The binder covers a broad surface of a bacterial mannose-6-phosphate isomerase-like protein from the cupin superfamily, running from the greasy helices at its N-terminus onto neighbouring strands and loops. Every structure and binding outcome described here is a computational prediction, not a measurement.

Target sequence: METLWALGAALGVPFSRLVDPPRPNVRVIRVGEGSATHSEQANYAATLLASCPPNARRDLYRIGAQPGEPRTSEPHMPGTTEHVVLGTGRALAGPAEEPVELGPGDYVTYPGDRPHVFEALEPDTTAVIVMEHI

Starting binder, the initial running best: SKYVQPGATAEEILARIRDDYRRLKRERGYVTPAEMLDYIASQDPVLAREFGALPREYAVNFVRVMMTHIDLQ

Folding the sequences together gives this model.
Amino acid sequence: METLWALGAALGVPFSRLVDPPRPNVRVIRVGEGSATHSEQANYAATLLASCPPNARRDLYRIGAQPGEPRTSEPHMPGTTEHVVLGTGRALAGPAEEPVELGPGDYVTYPGDRPHVFEALEPDTTAVIVMEHI
Amino acid sequence: SKYVQPGATAEEILARIRDDYRRLKRERGYVTPAEMLDYIASQDPVLAREFGALPREYAVNFVRVMMTHIDLQ
Repeated sequence: METLWALGAALGVPFSRLVDPPRPNVRVIRVGEGSATHSEQANYAATLLASCPPNARRDLYRIGAQPGEPRTSEPHMPGTTEHVVLGTGRALAGPAEEPVELGPGDYVTYPGDRPHVFEALEPDTTAVIVMEHI
Repeated sequence: SKYVQPGATAEEILARIRDDYRRLKRERGYVTPAEMLDYIASQDPVLAREFGALPREYAVNFVRVMMTHIDLQ
């Protein structure tokens, strides 16, 4: 388990939560906490807020992004849906062919198994993304 | 061991897995977490042993989270 423990740390997720998640408790992740995954394409970072145990079907991410290059996503596993709620700022999000402009509090959902984008249009743009699986 | 080589850091191991995952996805169109788990185990005896010590659904879930992490980069 030494290697899996180290890989879990690199993913920003405690190994124990992936393989033996606790009973539901109050959990707080403050801004600036957590391990962010940084995009290779854009000034875009995703912090995993909640992964699911086996047989659950969703993951939650906090997104922080700056204007510049859009972040382009390759399709995820077939049947994946993304849900996006914009926090602060302004963004284009959705299918690469027809992205939607979001302001604070706006919601969009789209198939995550098709090419899709996220592009911040203002500094300090934040969002929550839910990845839903079948 | 294709991924767990002497002195490798977790980040290096993840990067090696990432490269194979991205290649497989290009070749096949998509890769399920179960297929990726089996592929990793076929390439690396250390990871095969460690994943093999878990119930399969837990090992598959771990690989799914890893694949999502890579996809977000």

## Variant 1: positions 30 and 35

With arginine in place of Tyr30 and alanine in place of Glu35, predicted affinity is about the same, so the running best stays. The binder's loop residue Tyr30 rests on target Pro78, while Glu35, in helix 2, has no consistent partner. Neither replacement is placed reliably enough to interpret.

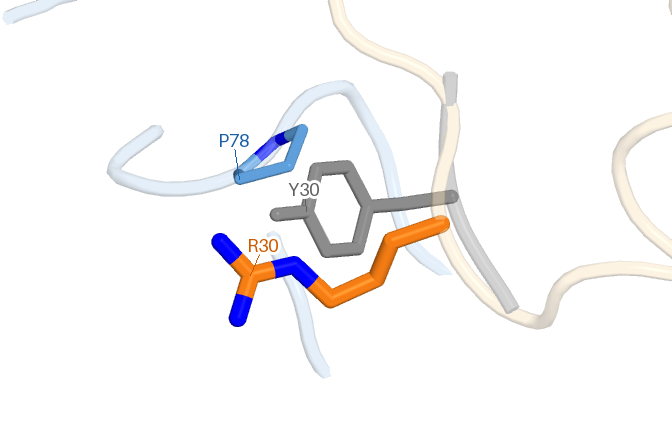
Arginine in place of Tyr30 near target Pro78, with the old side chain gray, the new one orange and target residues blue. These views use one predicted model apiece and draw its polar contacts as dashes; the text counts only contacts that most of the models share.

## Variant 2: position 33

Isoleucine in place of Pro33 leaves predicted affinity essentially unchanged and is not kept. Either nonpolar side chain in helix 2 lies against target Met77, which binder Met67 now also touches, to no evident benefit.

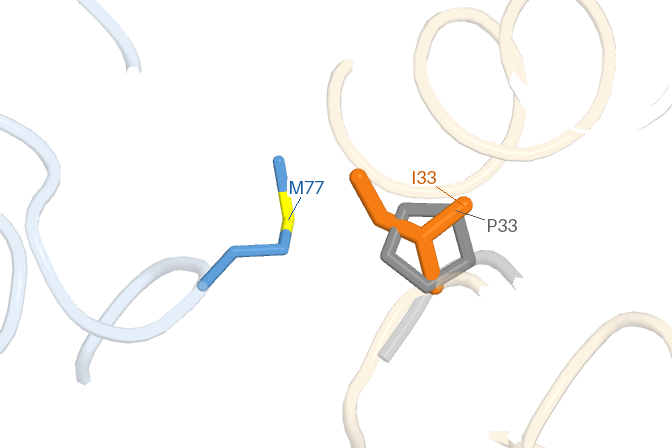
Isoleucine in place of Pro33, beside target Met77.

## Variant 3: position 62

Leucine in place of Phe62 gives higher predicted affinity and becomes the running best. This helix 4 residue gives up target Leu4, Leu7, Gly8 and Leu11, keeps Phe15 and Leu18, and gains Val19. Since it touches less, the smaller side chain may simply fit better between the target's helices.

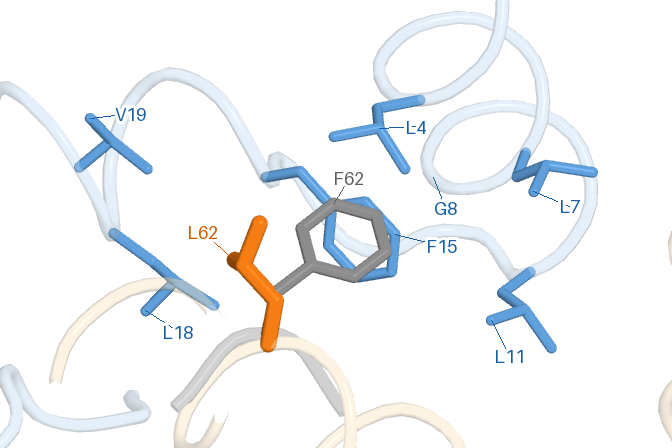
Leucine in place of Phe62, among target Leu4, Leu7, Leu11, Phe15, Leu18 and Val19.

## Variant 4: positions 72 and 73

Phenylalanine in place of Leu72 and isoleucine in place of Gln73 make predicted affinity higher, and both carry forward. At the end of helix 4, the ring keeps target Ala46 and Tyr61 and trades Thr37 for Tyr44 and Met131, plausibly filling this nonpolar patch better. The binder's terminal Ile73 adds packing on target Glu40 and a backbone hydrogen bond to Ser39. Either edit could be responsible.

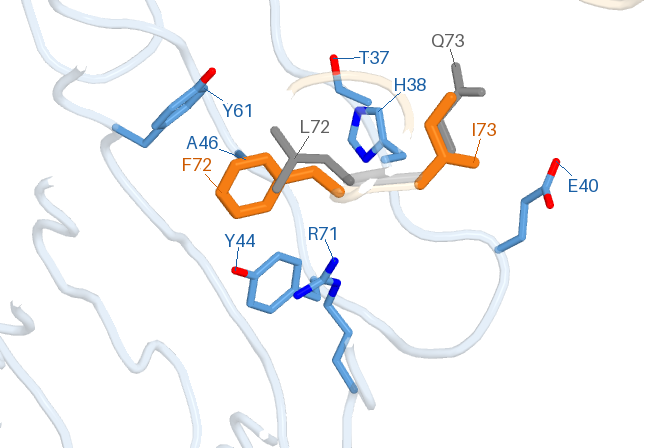
Phenylalanine in place of Leu72 and isoleucine in place of Gln73, near target Thr37, Glu40, Tyr44, Ala46 and Tyr61.

## Variant 5: positions 30 and 50

Predicted affinity is lower with phenylalanine in place of Tyr30 and aspartate in place of Glu50, so both are dropped. Binder Phe30 adds target Met77 to its Pro78 contact. In helix 3, the shorter Asp50 still hydrogen-bonds to the target's N-terminal backbone but loses the packing and hydrogen bond with Thr3's side chain, a possible cause.

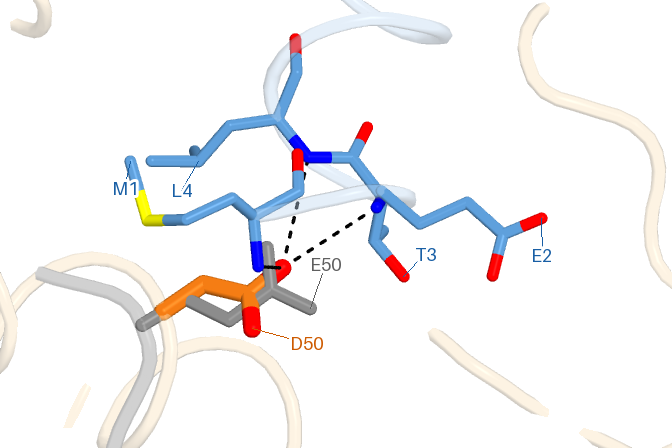
Aspartate in place of Glu50, beside target Met1 through Leu4.

## Variant 6: position 73

Serine in place of Ile73 yields lower predicted affinity and is discarded. Isoleucine leans on target Thr37 and Glu40 while its backbone bonds to Ser39 and Glu40. Serine only grazes that stretch, probably lacking the bulk to anchor the binder's tail.

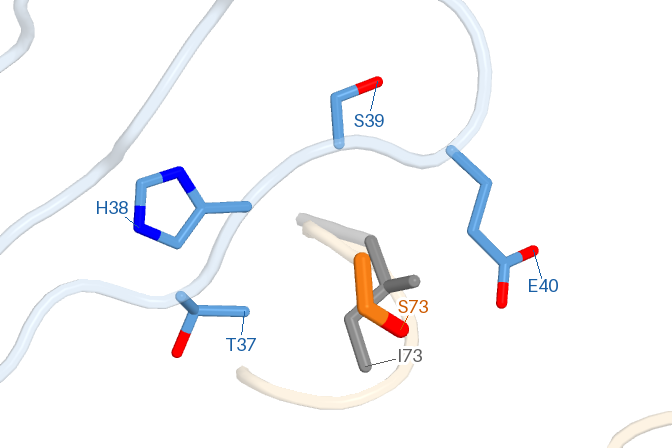
Serine in place of Ile73, alongside target Thr37 through Glu40.

## Variant 7: positions 14 and 58

Phenylalanine in place of Leu14 with valine in place of Tyr58 makes little difference to predicted affinity, and the running best stands. In helix 1, Phe14 keeps target Leu11 but loses Ala10. In helix 4, the shorter Val58 keeps target Val19 but loses Pro54. Those lost contacts may be dispensable.

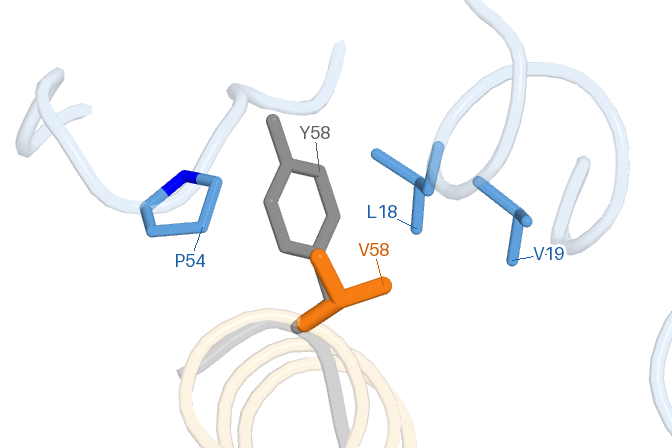
Valine in place of Tyr58, near target Leu18, Val19 and Pro54.

## Variant 8: position 73

For glutamine in place of Ile73, a reversion, predicted affinity is lower, so isoleucine stays. Glutamine still lies against target Thr37 and Glu40, but the backbone bond to Ser39 disappears. Taken with the serine result, this suggests a branched, nonpolar side chain seats the tail better.

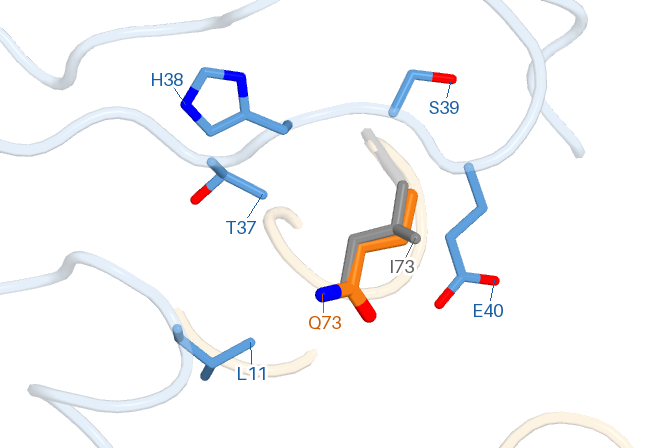
Glutamine in place of Ile73, near target Leu11 and Thr37 through Glu40.

## Variant 9: positions 50 and 54

Arginine in place of Glu50 and phenylalanine in place of Leu54 result in lower predicted affinity, and neither is retained. Binder Arg50 loses glutamate's hydrogen bonds to target Thr3 and Leu4, and positive charge generally suits the start of a helix poorly. Phe54, in the binder loop after helix 3, adds target Leu4 to Met1 and Val19, but its own effect is unknown.

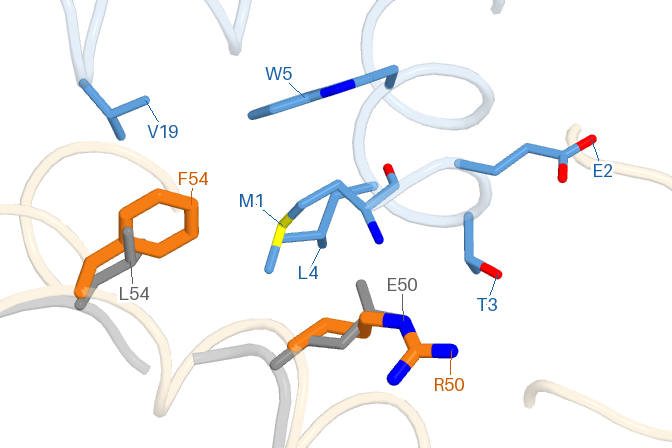
Arginine in place of Glu50 and phenylalanine in place of Leu54, near target Met1 through Trp5 and Val19.

## Variant 10: positions 11 and 51

With methionine in place of Glu11 and asparagine in place of Phe51, predicted affinity is lower and the pair is dropped. Met11 in helix 1 still touches target Ala10, and Asn51 in helix 3 still touches target Leu4. A polar amide probably covers that leucine less well than a ring. Binder Arg22 also loses its salt bridge to target Glu40.

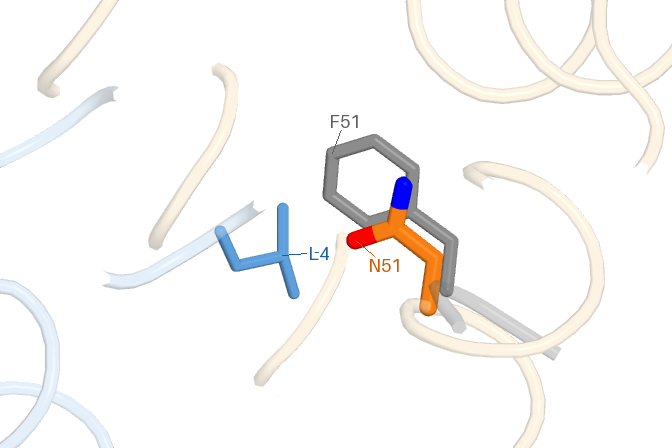
Asparagine in place of Phe51, beside target Leu4.

## Variant 11: positions 13 and 57

Valine in place of Ile13 plus glutamine in place of Glu57 gives lower predicted affinity, leaving the running best as it is. Position 13 in helix 1 still meets target Leu7, and position 57 in helix 4 still meets target Pro54. These unchanged contacts do not explain the result.

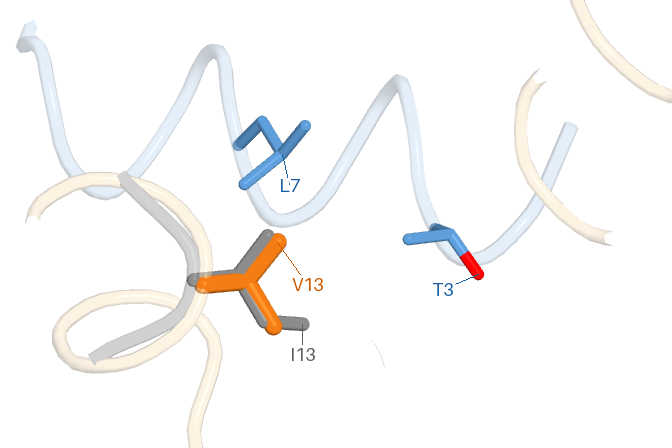
Valine in place of Ile13, near target Thr3 and Leu7.

## Variant 12: positions 30 and 71

Predicted affinity is higher with leucine in place of Tyr30 and histidine in place of Asp71, making this the running best. Binder Leu30 spans target Pro75 as well as Pro78. In helix 4, His71 still packs against target His76 but hydrogen-bonds to Glu82 instead of that histidine. Removing an acid near a glutamate may help, though the two edits cannot be separated.

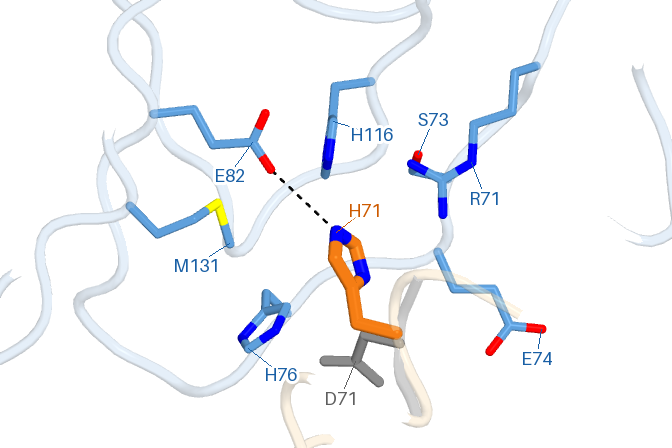
Histidine in place of Asp71, among target Arg71, His76, Glu82 and His116.

## Variant 13: position 57

Arginine in place of Glu57 holds predicted affinity roughly level and is not adopted. Both side chains rest on target Pro54, so charge seems to matter little there.

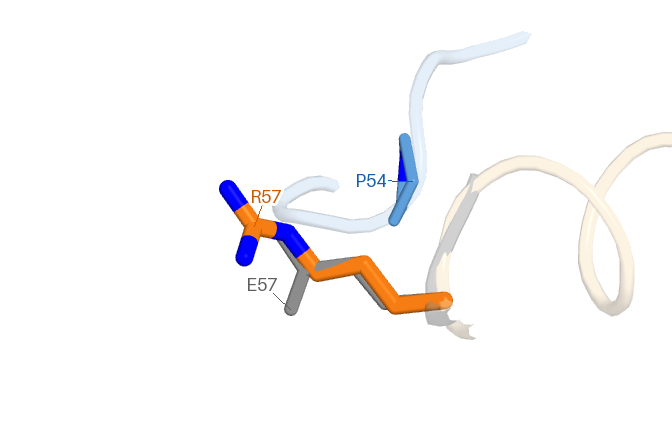
Arginine in place of Glu57, beside target Pro54.

## Variant 14: positions 50 and 68

Tyrosine in place of Glu50 and serine in place of Thr68 lead to lower predicted affinity, and both are set aside. Binder Tyr50 touches target Leu4 and Phe15 but makes none of glutamate's hydrogen bonds. Ser68 in helix 4 swaps packing on target Tyr61 and His76 for a hydrogen bond to His76. Either loss could matter.

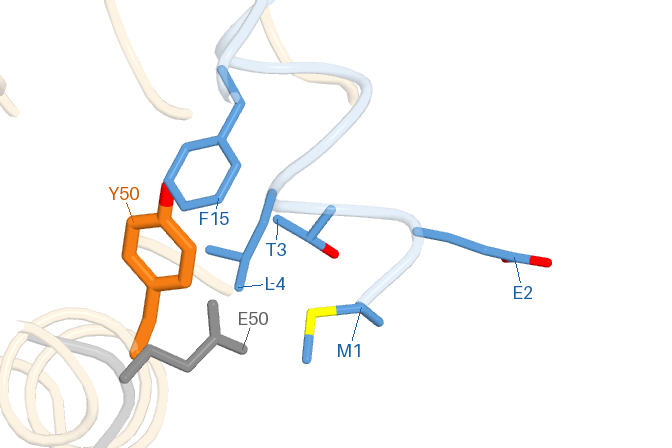
Tyrosine in place of Glu50, near target Met1 through Leu4 and Phe15.

## Variant 15: positions 10 and 58

With valine in place of Ala10 and leucine in place of Tyr58, predicted affinity is lower, so neither carries forward. Val10 in helix 1 keeps target Ala6 and Leu7, and binder Leu58 keeps target Val19 and Pro54. The contacts offer no clear cause, though valine may crowd a spot sized for alanine.

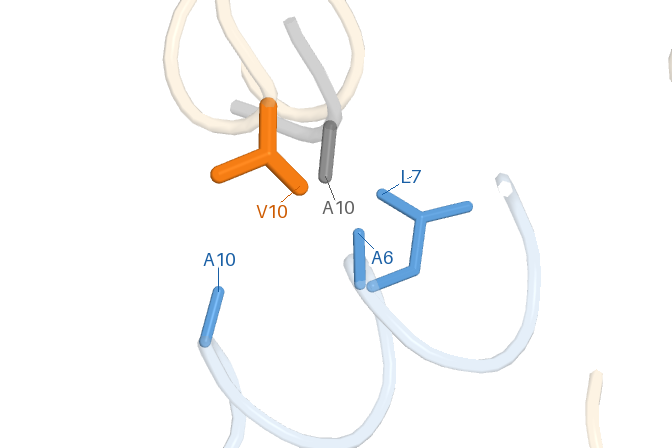
Valine in place of Ala10, beside target Ala6, Leu7 and Ala10.

## Variant 16: positions 54 and 65

Valine in place of Leu54 and leucine in place of Val65 give higher predicted affinity, and both are kept. Binder Val54 stays on target Met1 and exchanges Val19 for Phe15. In helix 4, Leu65 stays on target Val13 and exchanges Phe15 for Ser51. Binder Tyr58 and Leu62 gain target Leu18 and Leu4 respectively, suggesting a shared repacking.

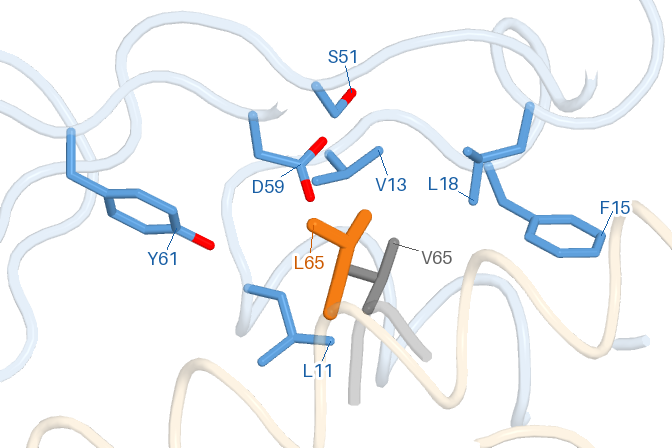
Leucine in place of Val65, near target Val13, Phe15, Leu18 and Ser51.

## What this target wants

The best design overall is variant 16, with a confidently modelled interface and far higher predicted affinity than the starting binder.

Final sequence: SKYVQPGATAEEILARIRDDYRRLKRERGLVTPAEMLDYIASQDPVLAREFGAVPREYAVNLVRLMMTHIHFI

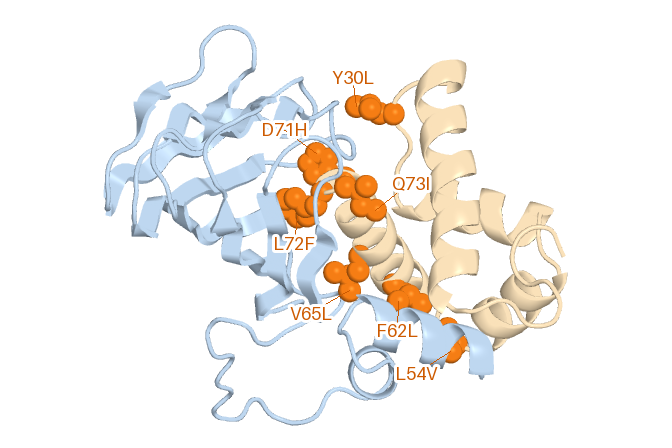
The final complex, with the target pale blue, the binder pale orange and side chains that differ from the start as orange spheres.

Against the target's N-terminal helices, the predictions favor well-fitted nonpolar side chains, most clearly leucine over phenylalanine at binder position 62. Val54 and Leu65 help as a pair, alongside the retained Ala10, Ile13 and Phe51. Glutamate appears to suit position 50, where it caps the target's first helix. Aspartate, arginine and tyrosine there all fare worse, though each comes with another edit.

On the strands and loops, the predictions favor isoleucine at binder position 73 over polar serine or glutamine. The best design also places Phe72 against target Tyr44 and Tyr61, His71 by target Glu82, and Leu30 on target Pro75 and Pro78, although none of these is tested alone. Binder positions 33 and 57 show some tolerance. Avoid shortening or removing the acid at 50, making 51 or 73 polar, and assuming that more contacts mean higher predicted affinity.